Shaping a minibinder against ribonuclease VapC

How can a small protein fit a surface where oily side chains lie among charges of both signs? This mostly helical site on ribonuclease VapC poses that problem: covering nonpolar groups is generally favorable, but taking water away from a charge has a cost. Every structure and change in binding described here is a computational prediction, with nothing measured.

Target sequence: MSETLVVDSFALVSLFHKEPGWEKVRAALYEQQRAGTKAFLNWVNWGEFFYIVKRKVGAARAAEALHLLEQLPIEPVAIDLPLVREAAEIKSEHAVSCADAFCIATARRLSGTVLTSDPEFHAVEHLIHVRWLTKQRNHSP

Starting binder, 67 residues: MSEKERRKLYTKLYLMIMELNYEIELSGKDEKKYKELDNMLKYVFDNSDKLTIEEIKKLMEIVRKMA

Backbone model:
């Protein structure tokens, strides 16, 4: 069975900036392309990707990165009130950012797996499946 | 108009490099070529707003010869 993938902004930032795990993002996207399928990215996480990249490299390079993103096998996910409500419930119950709450809500709606390196997703692995881009950090204090 | 054409060519170049780099990674057969493409991918991303159409076309020819 083909896995439904949901990407967060940090997976895409890693891909373009060649941060640890970027090769796994590349492989996942080309596997989607070869299968004739797409990964999913909600518009909140799209916006997060844009402002992170713009902050890192400036407006001109961020515009180029957005154009590249448009050519990848990634389908946008619309933000509707049910998604907002689910993200809000997640945010109220878990120590995750608002953007991460939307990513989690998207994965739950699609019965998908989140592709990420963000350690905040460790706390929500009981809610959604996670495909980790990197070895997880030690959880001991 | 030339900026639209530059952006289109730039996007094509970037994807050519990334796809070839991935194909070589899958085959496992040419570590030197993999490293060269890996470095090129970083270079073209870091300079995405500065590469001219001429430079992009030159890099595309280099990538085609590596394929």
């Amino acid at each position: 069975m083909s896995e439904t993938l949901v990407v967060d902004s940090f997976a895409l930032v890693s891909l373009f900036h060649k941060e640890p795990g970027w090769e796994k993002v590349r492989a996942a996207l080309y596997e989607q392309q070869r299968a004739g399928t797409k990964a999913f990215l909600n518009w909140v996480n799209w916006g997060e990707f844009f402002y992170i990249v713009k902050r890192k490299v400036g407006a001109a390079r961020a515009a180029e990165a957005l154009h590249l993103l448009e050519q990848l096998p990634i389908e946008p996910v619309a933000i509707d009130l049910p998604l907002v409500r689910e993200a809000a419930e997640i945010k109220s119950e878990h120590a995750v950012s608002c953007a991460d709450a939307f990513c989690i809500a998207t994965a739950r709606r699609l019965s998908g797996t989140v592709l990420t390196s963000d350690p905040e997703f460790h706390a929500v692995e009981h809610l959604i499946h996670v495909r980790w881009l990197t070895k997880q950090r030690n959880h001991s204090p | 108009m030339s900026e639209k054409e530059r952006r289109k060519l730039y996007t094509k170049l970037y994807l050519m490099i990334m796809e070839l780099n991935y194909e070589i990674e899958l085959s496992g057969k040419d570590e030197k070529k993999y490293k060269e493409l890996d470095n090129m991918l970083k270079y073209v991303f870091d300079n995405s707003d500065k590469l001219t159409i001429e430079e992009i076309k030159k890099l595309m020819e280099i990538v085609r010869k590596m394929a």

Each candidate mutates the parent, the best binder so far, and is compared with it. Residues belong to the binder unless marked as the target's.

What does Y10W/E25D do in the first helix? It is predicted to be harmless, ranking about level, and the parent stays. W10 keeps tyrosine's contact with target L68 and also reaches target E64, while the shorter D25 still forms a salt bridge with target R26. Both preserve their chemical class, which may explain the tolerance.

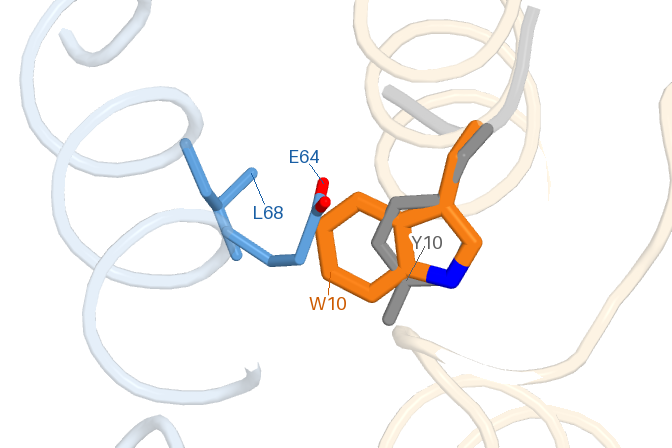
Y10W beside target E64 and L68, with the old side chain gray, the new one orange and target residues blue. The close-ups each come from a single predicted structure, whose polar contacts are dashed; the text counts only contacts that most of the models share.

How does N21Q/E25M fare in the same helix? It ranks far worse. In the parent, N21 donates or accepts a hydrogen bond at target R26 and E25 pairs with its charge; the candidate cannot be placed reliably. Removing the acid is a plausible cause, though neither mutation is isolated.

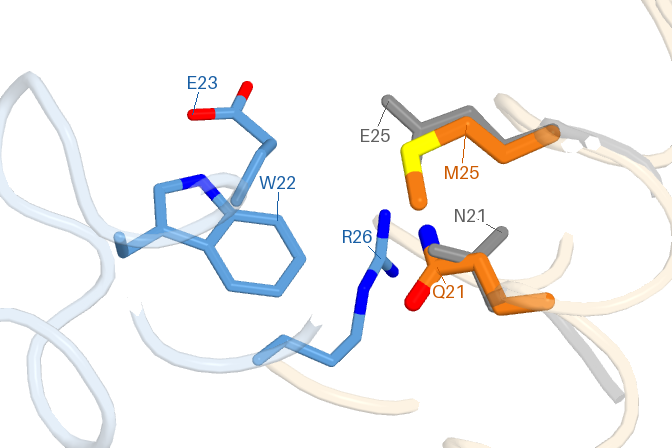
N21Q/E25M overlaid on the parent's pose, near target W22, E23 and R26.

What follows from E3D/Y10R/L41M/D46I, spread over both helices? The set is predicted to be very damaging, leaving no dependable pose. E3 originally lies near the like-charged target E64, Y10 and L41 rest on target L68 and W22, and D46 pairs with target R61. Putting a charge against leucine may contribute.

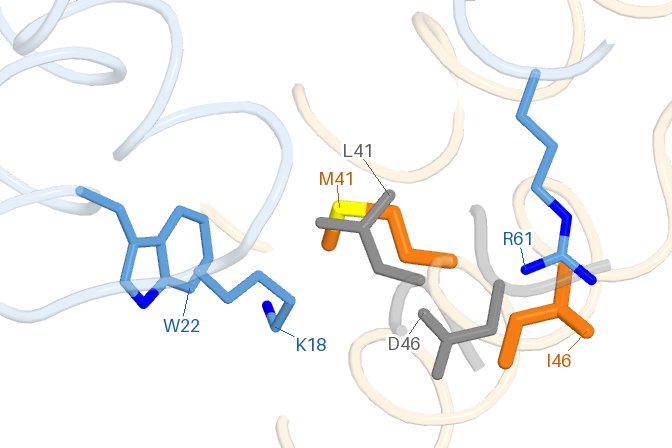
L41M/D46I with target K18, W22 and R61.

What about F45W in the second helix? It is predicted to be helpful and becomes the parent. Tryptophan retains phenylalanine's packing on target F16 and H17 and its backbone hydrogen bond to target R61. It also reaches target A65 and L68 and hydrogen-bonds to the backbone of target F16, while S48 gains a bond to target R61. The larger ring, with its NH donor, seems to suit both the shape and the polarity here.

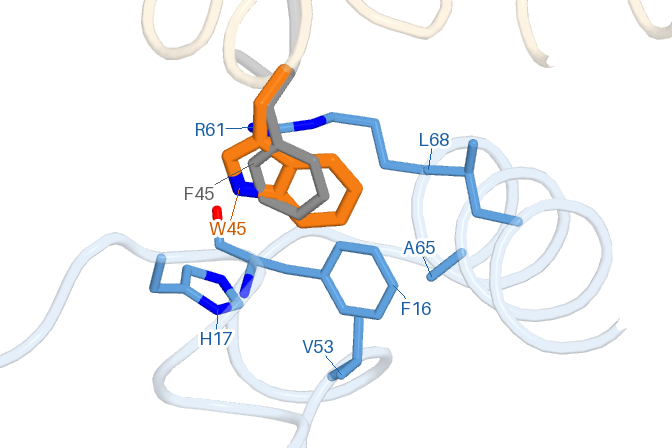
F45W among target F16, H17, V53, R61, A65 and L68.

Where does R6V/L26E/D38V/D46F rank? Far worse than the parent. E26 gains a salt bridge to target R34, and V38 and F46 settle against target W22 and H17. However, the bridges from R6, D38 and D46 to target E64, K18 and R61 vanish, and the new contacts apparently fail to compensate.

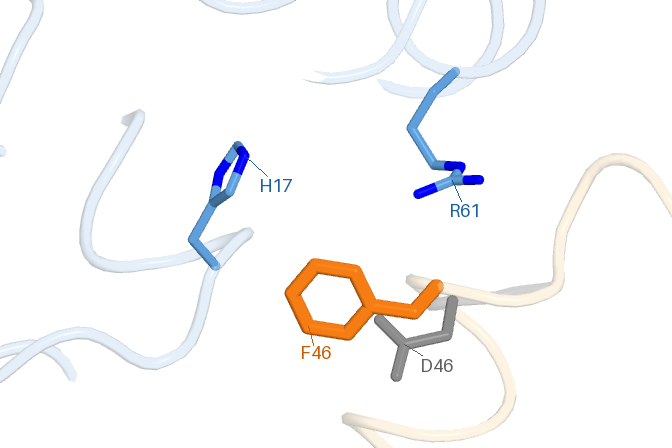
D46F beside target H17 and R61.

What is the effect of R7Y/Y14F in the first helix? It is predicted to be harmful. Y7 lies against target E64 and H67 but lacks arginine's hydrogen bond to the histidine; F14 still meets target F16 and L68. Lost packing elsewhere, of L15 on target Q71 and M18 on target Y30, may matter too.

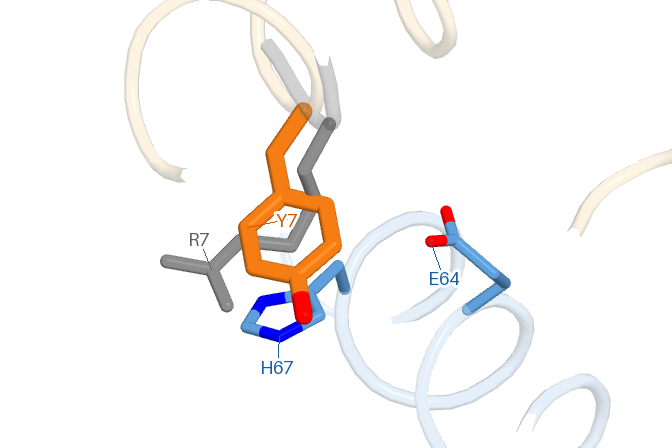
R7Y with target E64 and H67.

How does R7N/M18I/W45H/S48D compare? It ranks far worse, and its placement is uncertain. The parent uses R7 at target H67, M18 at target L15, R26 and Y30, W45 around target F16, and loop residue S48 at target R61. Shrinking the ring at 45 and bringing an acid near target E64 are both suspects.

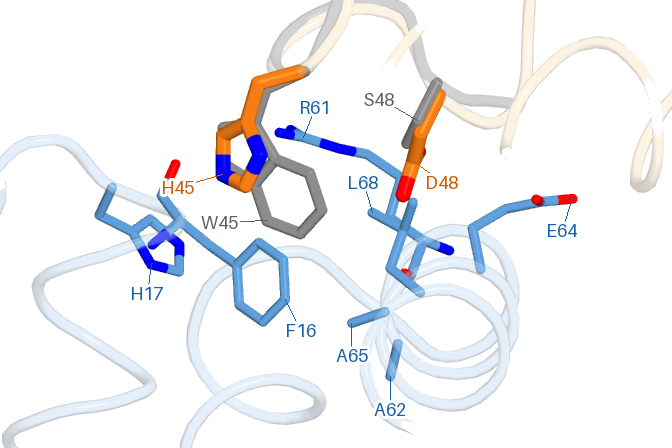
W45H/S48D on the parent's pose, with target residues including F16, H17, R61 and E64.

What comes of E19I/D38E, one mutation in each helix? The pair is predicted to be damaging. Position 19 still touches target Y30, but the longer acid at 38 trades a salt bridge with target K18 for contact with target W22. There it approaches target E23, suggesting repulsion.

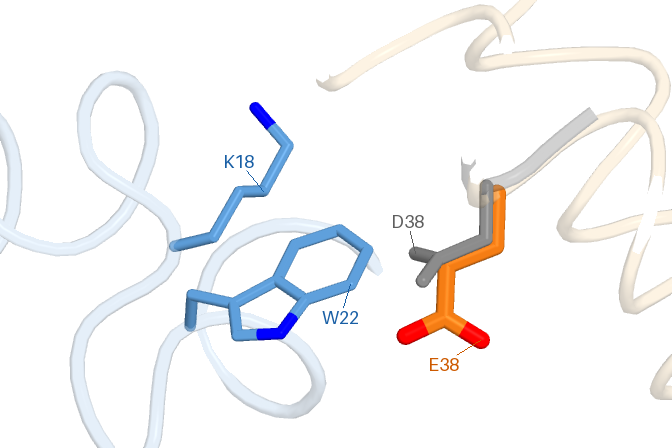
D38E near target K18 and W22.

And R7D/Y14L/D46N/D49N? This candidate is predicted to be very harmful, with no trustworthy pose. It reverses the charge beside target H67, removes a ring from target F16 and L68, and neutralizes acids near target R61. Their separate costs cannot be told apart.

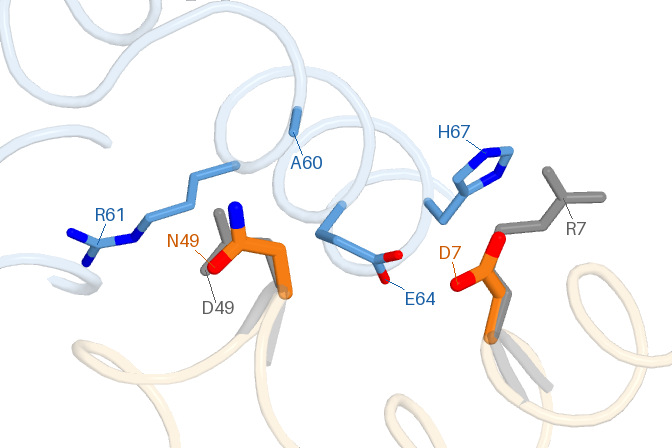
R7D/D49N superposed on the parent's pose, with target A60, R61, E64 and H67.

What does T11S change in the first helix? It is predicted to be tolerated, ranking about the same, and is not kept. Without threonine's methyl group, packing on target L68 and Q71 gives way to glancing contact with target H67 and L68. That methyl appears dispensable.

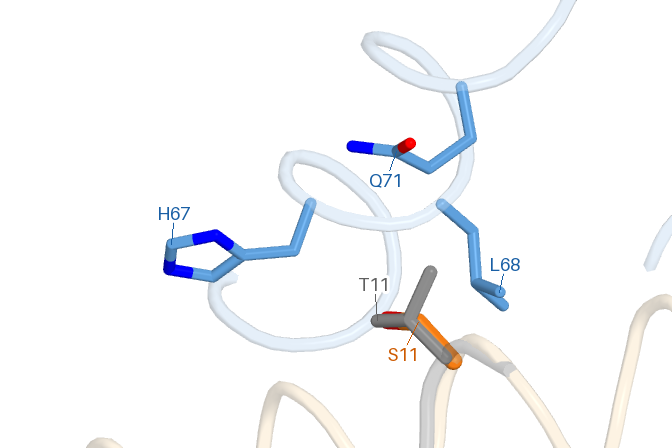
T11S beside target H67, L68 and Q71.

How does N21G/L26R fare farther along that helix? It ranks better and is carried forward. Position 21 only grazes target R26 before and after, and the new arginine sits near target R34, a like charge that leucine merely brushes. The gain may be indirect: Y22 now also lies against target E31 and R34, and Y34 hydrogen-bonds to target R26.

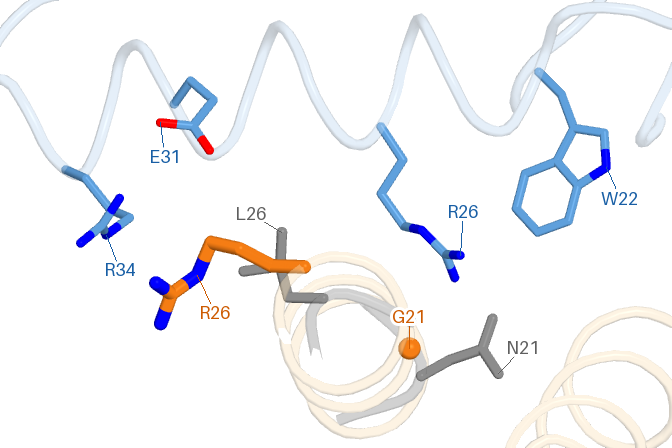
N21G/L26R with target W22, R26, E31 and R34.

What happens with T11S/K32E/D38S/N39D? It is predicted to be advantageous and becomes the parent. S11 exchanges threonine's packing for a hydrogen bond to target Q71. In the second helix, S38 gives up the salt bridge to target K18, while positions 32 and 39 still have no lasting target contact. These contacts do not readily explain the improvement.

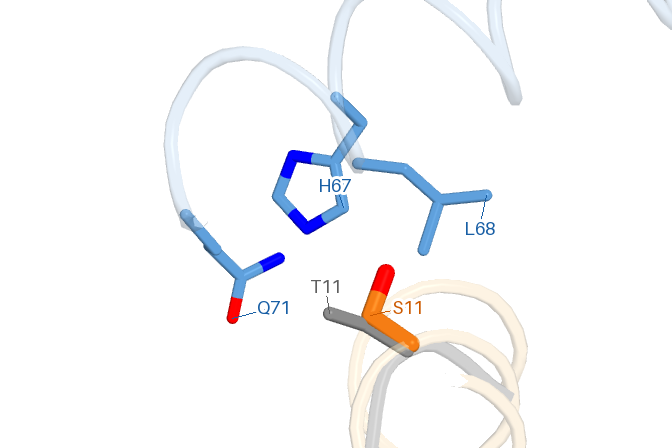
T11S among target H67, L68 and Q71.

Where does R7H/E25H/L41Y/D46Q land? It ranks far worse, with no reliable arrangement on the target. Mostly neutral histidines replace the salt-bridge partners of target E64 and R26, a likely cost. Tyrosine might also crowd leucine's place against target K18 and W22, whereas the parent's D46 hardly reaches target R61.

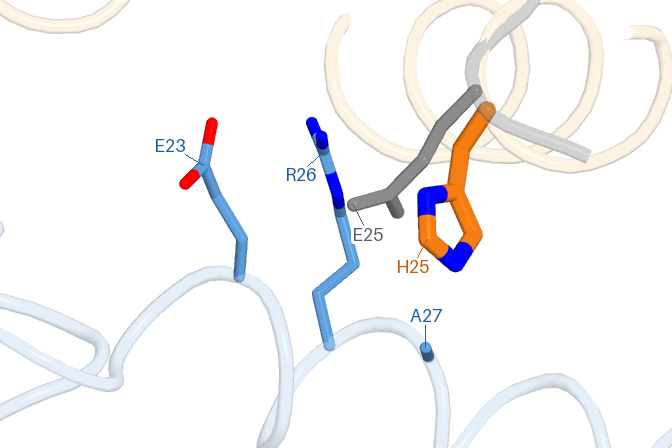
E25H overlaid on the parent's pose, near target E23, R26 and A27.

What does I17V/G21K/E23A/L41P do? It is predicted to be severely damaging, and no clear pose emerges. In the parent, I17, G21 and E23 only skim the target, while L41 rests on target K18 and W22. Proline may disrupt the second helix, and lysine may repel target R26.

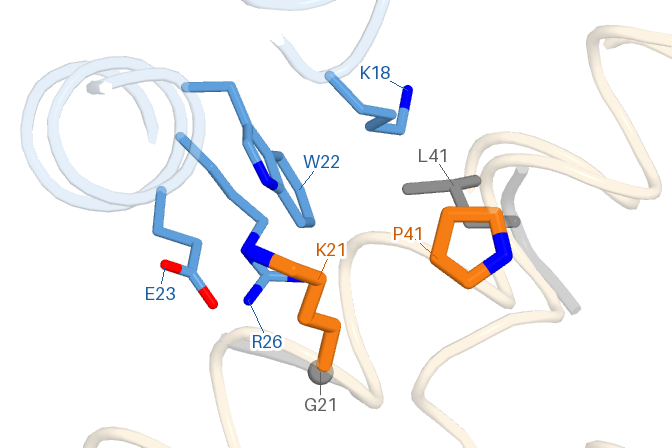
G21K/L41P on the parent's pose, with target K18, W22, E23 and R26.

How about Y22L/E25T/L41F/D46F? It ranks far worse and cannot be positioned with confidence. Besides adding bulk near target W22 and R61, it removes the ring spanning target R26, A27, Y30, E31 and R34 and the acid paired with target R26. Either loss could undermine the first helix's hold.

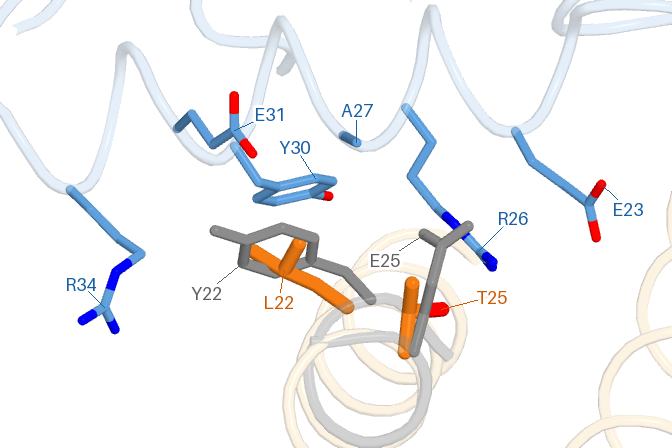
Y22L/E25T superposed on the parent's pose, with target E23, R26, A27, Y30, E31 and R34.

What if G21N restores the original asparagine? The reversal is predicted to be harmful. N21 makes a hydrogen bond to target R26 that glycine lacks, but Y34 loses its own bond to that residue, and binder R26 stops packing on target R34. This single mutation supports a real contribution from glycine to the parent's ranking.

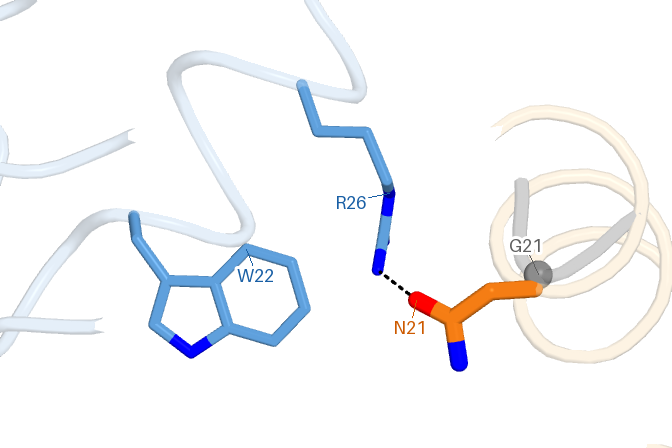
G21N beside target W22 and R26.

What does R6M do early in the first helix? It ranks worse. Arginine's salt bridge to target E64 disappears, methionine finds no stable partner, and Y10 slips off target L68. The same losses accompany R6V in its earlier combination, suggesting that this charge helps seat the helix.

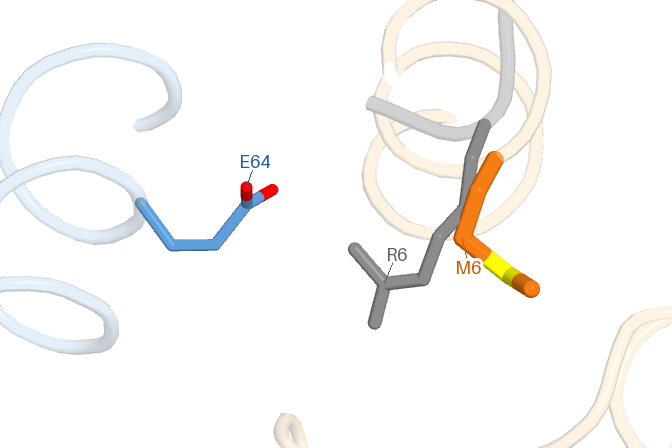
R6M with target E64.

How does G21L compare with the parent? It is predicted to be damaging. Leucine packs against target R26, which glycine scarcely meets, and other contacts form, but R7 loses its salt bridge to target E64 and binder R26 again loses its packing on target R34. Since polar and nonpolar replacements both rank worse, the likely problem is bulk.

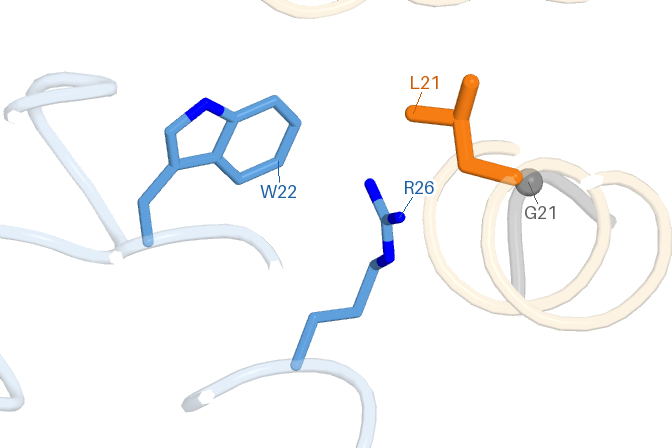
G21L near target W22 and R26.

The best design overall carries T11S/N21G/L26R/K32E/D38S/N39D/F45W. It ranks far better than the start, and its interface is predicted with confidence.

Final sequence: MSEKERRKLYSKLYLMIMELGYEIERSGKDEEKYKELSDMLKYVWDNSDKLTIEEIKKLMEIVRKMA

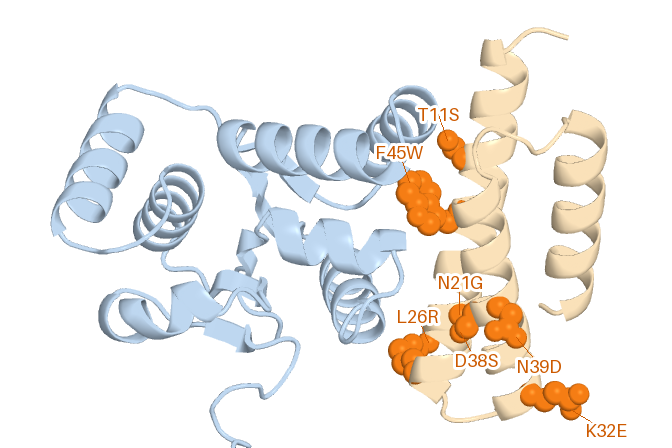
The final complex, with the target pale blue, the binder pale orange and side chains that differ from the start as orange spheres.

What, then, does this target want? The predictions favor tryptophan at 45, packing around target F16 and H17 and bonding to the target backbone. Aromatic rings at 10 and 14 cover target L68, M18 and Y22 cover target Y30, and L41 meets target W22, though these positions change only in combinations. Around this packing, the predictions favor arginine at 6, and probably 7, facing target E64, an acid at 25 facing target R26, and glycine at 21. Serine or threonine serves at 11.

The predictions argue against removing those charge partners or adding bulk at 21, and more tentatively against shrinking the rings or lengthening the acid at 38. A new contact is best judged together with what its neighbors lose.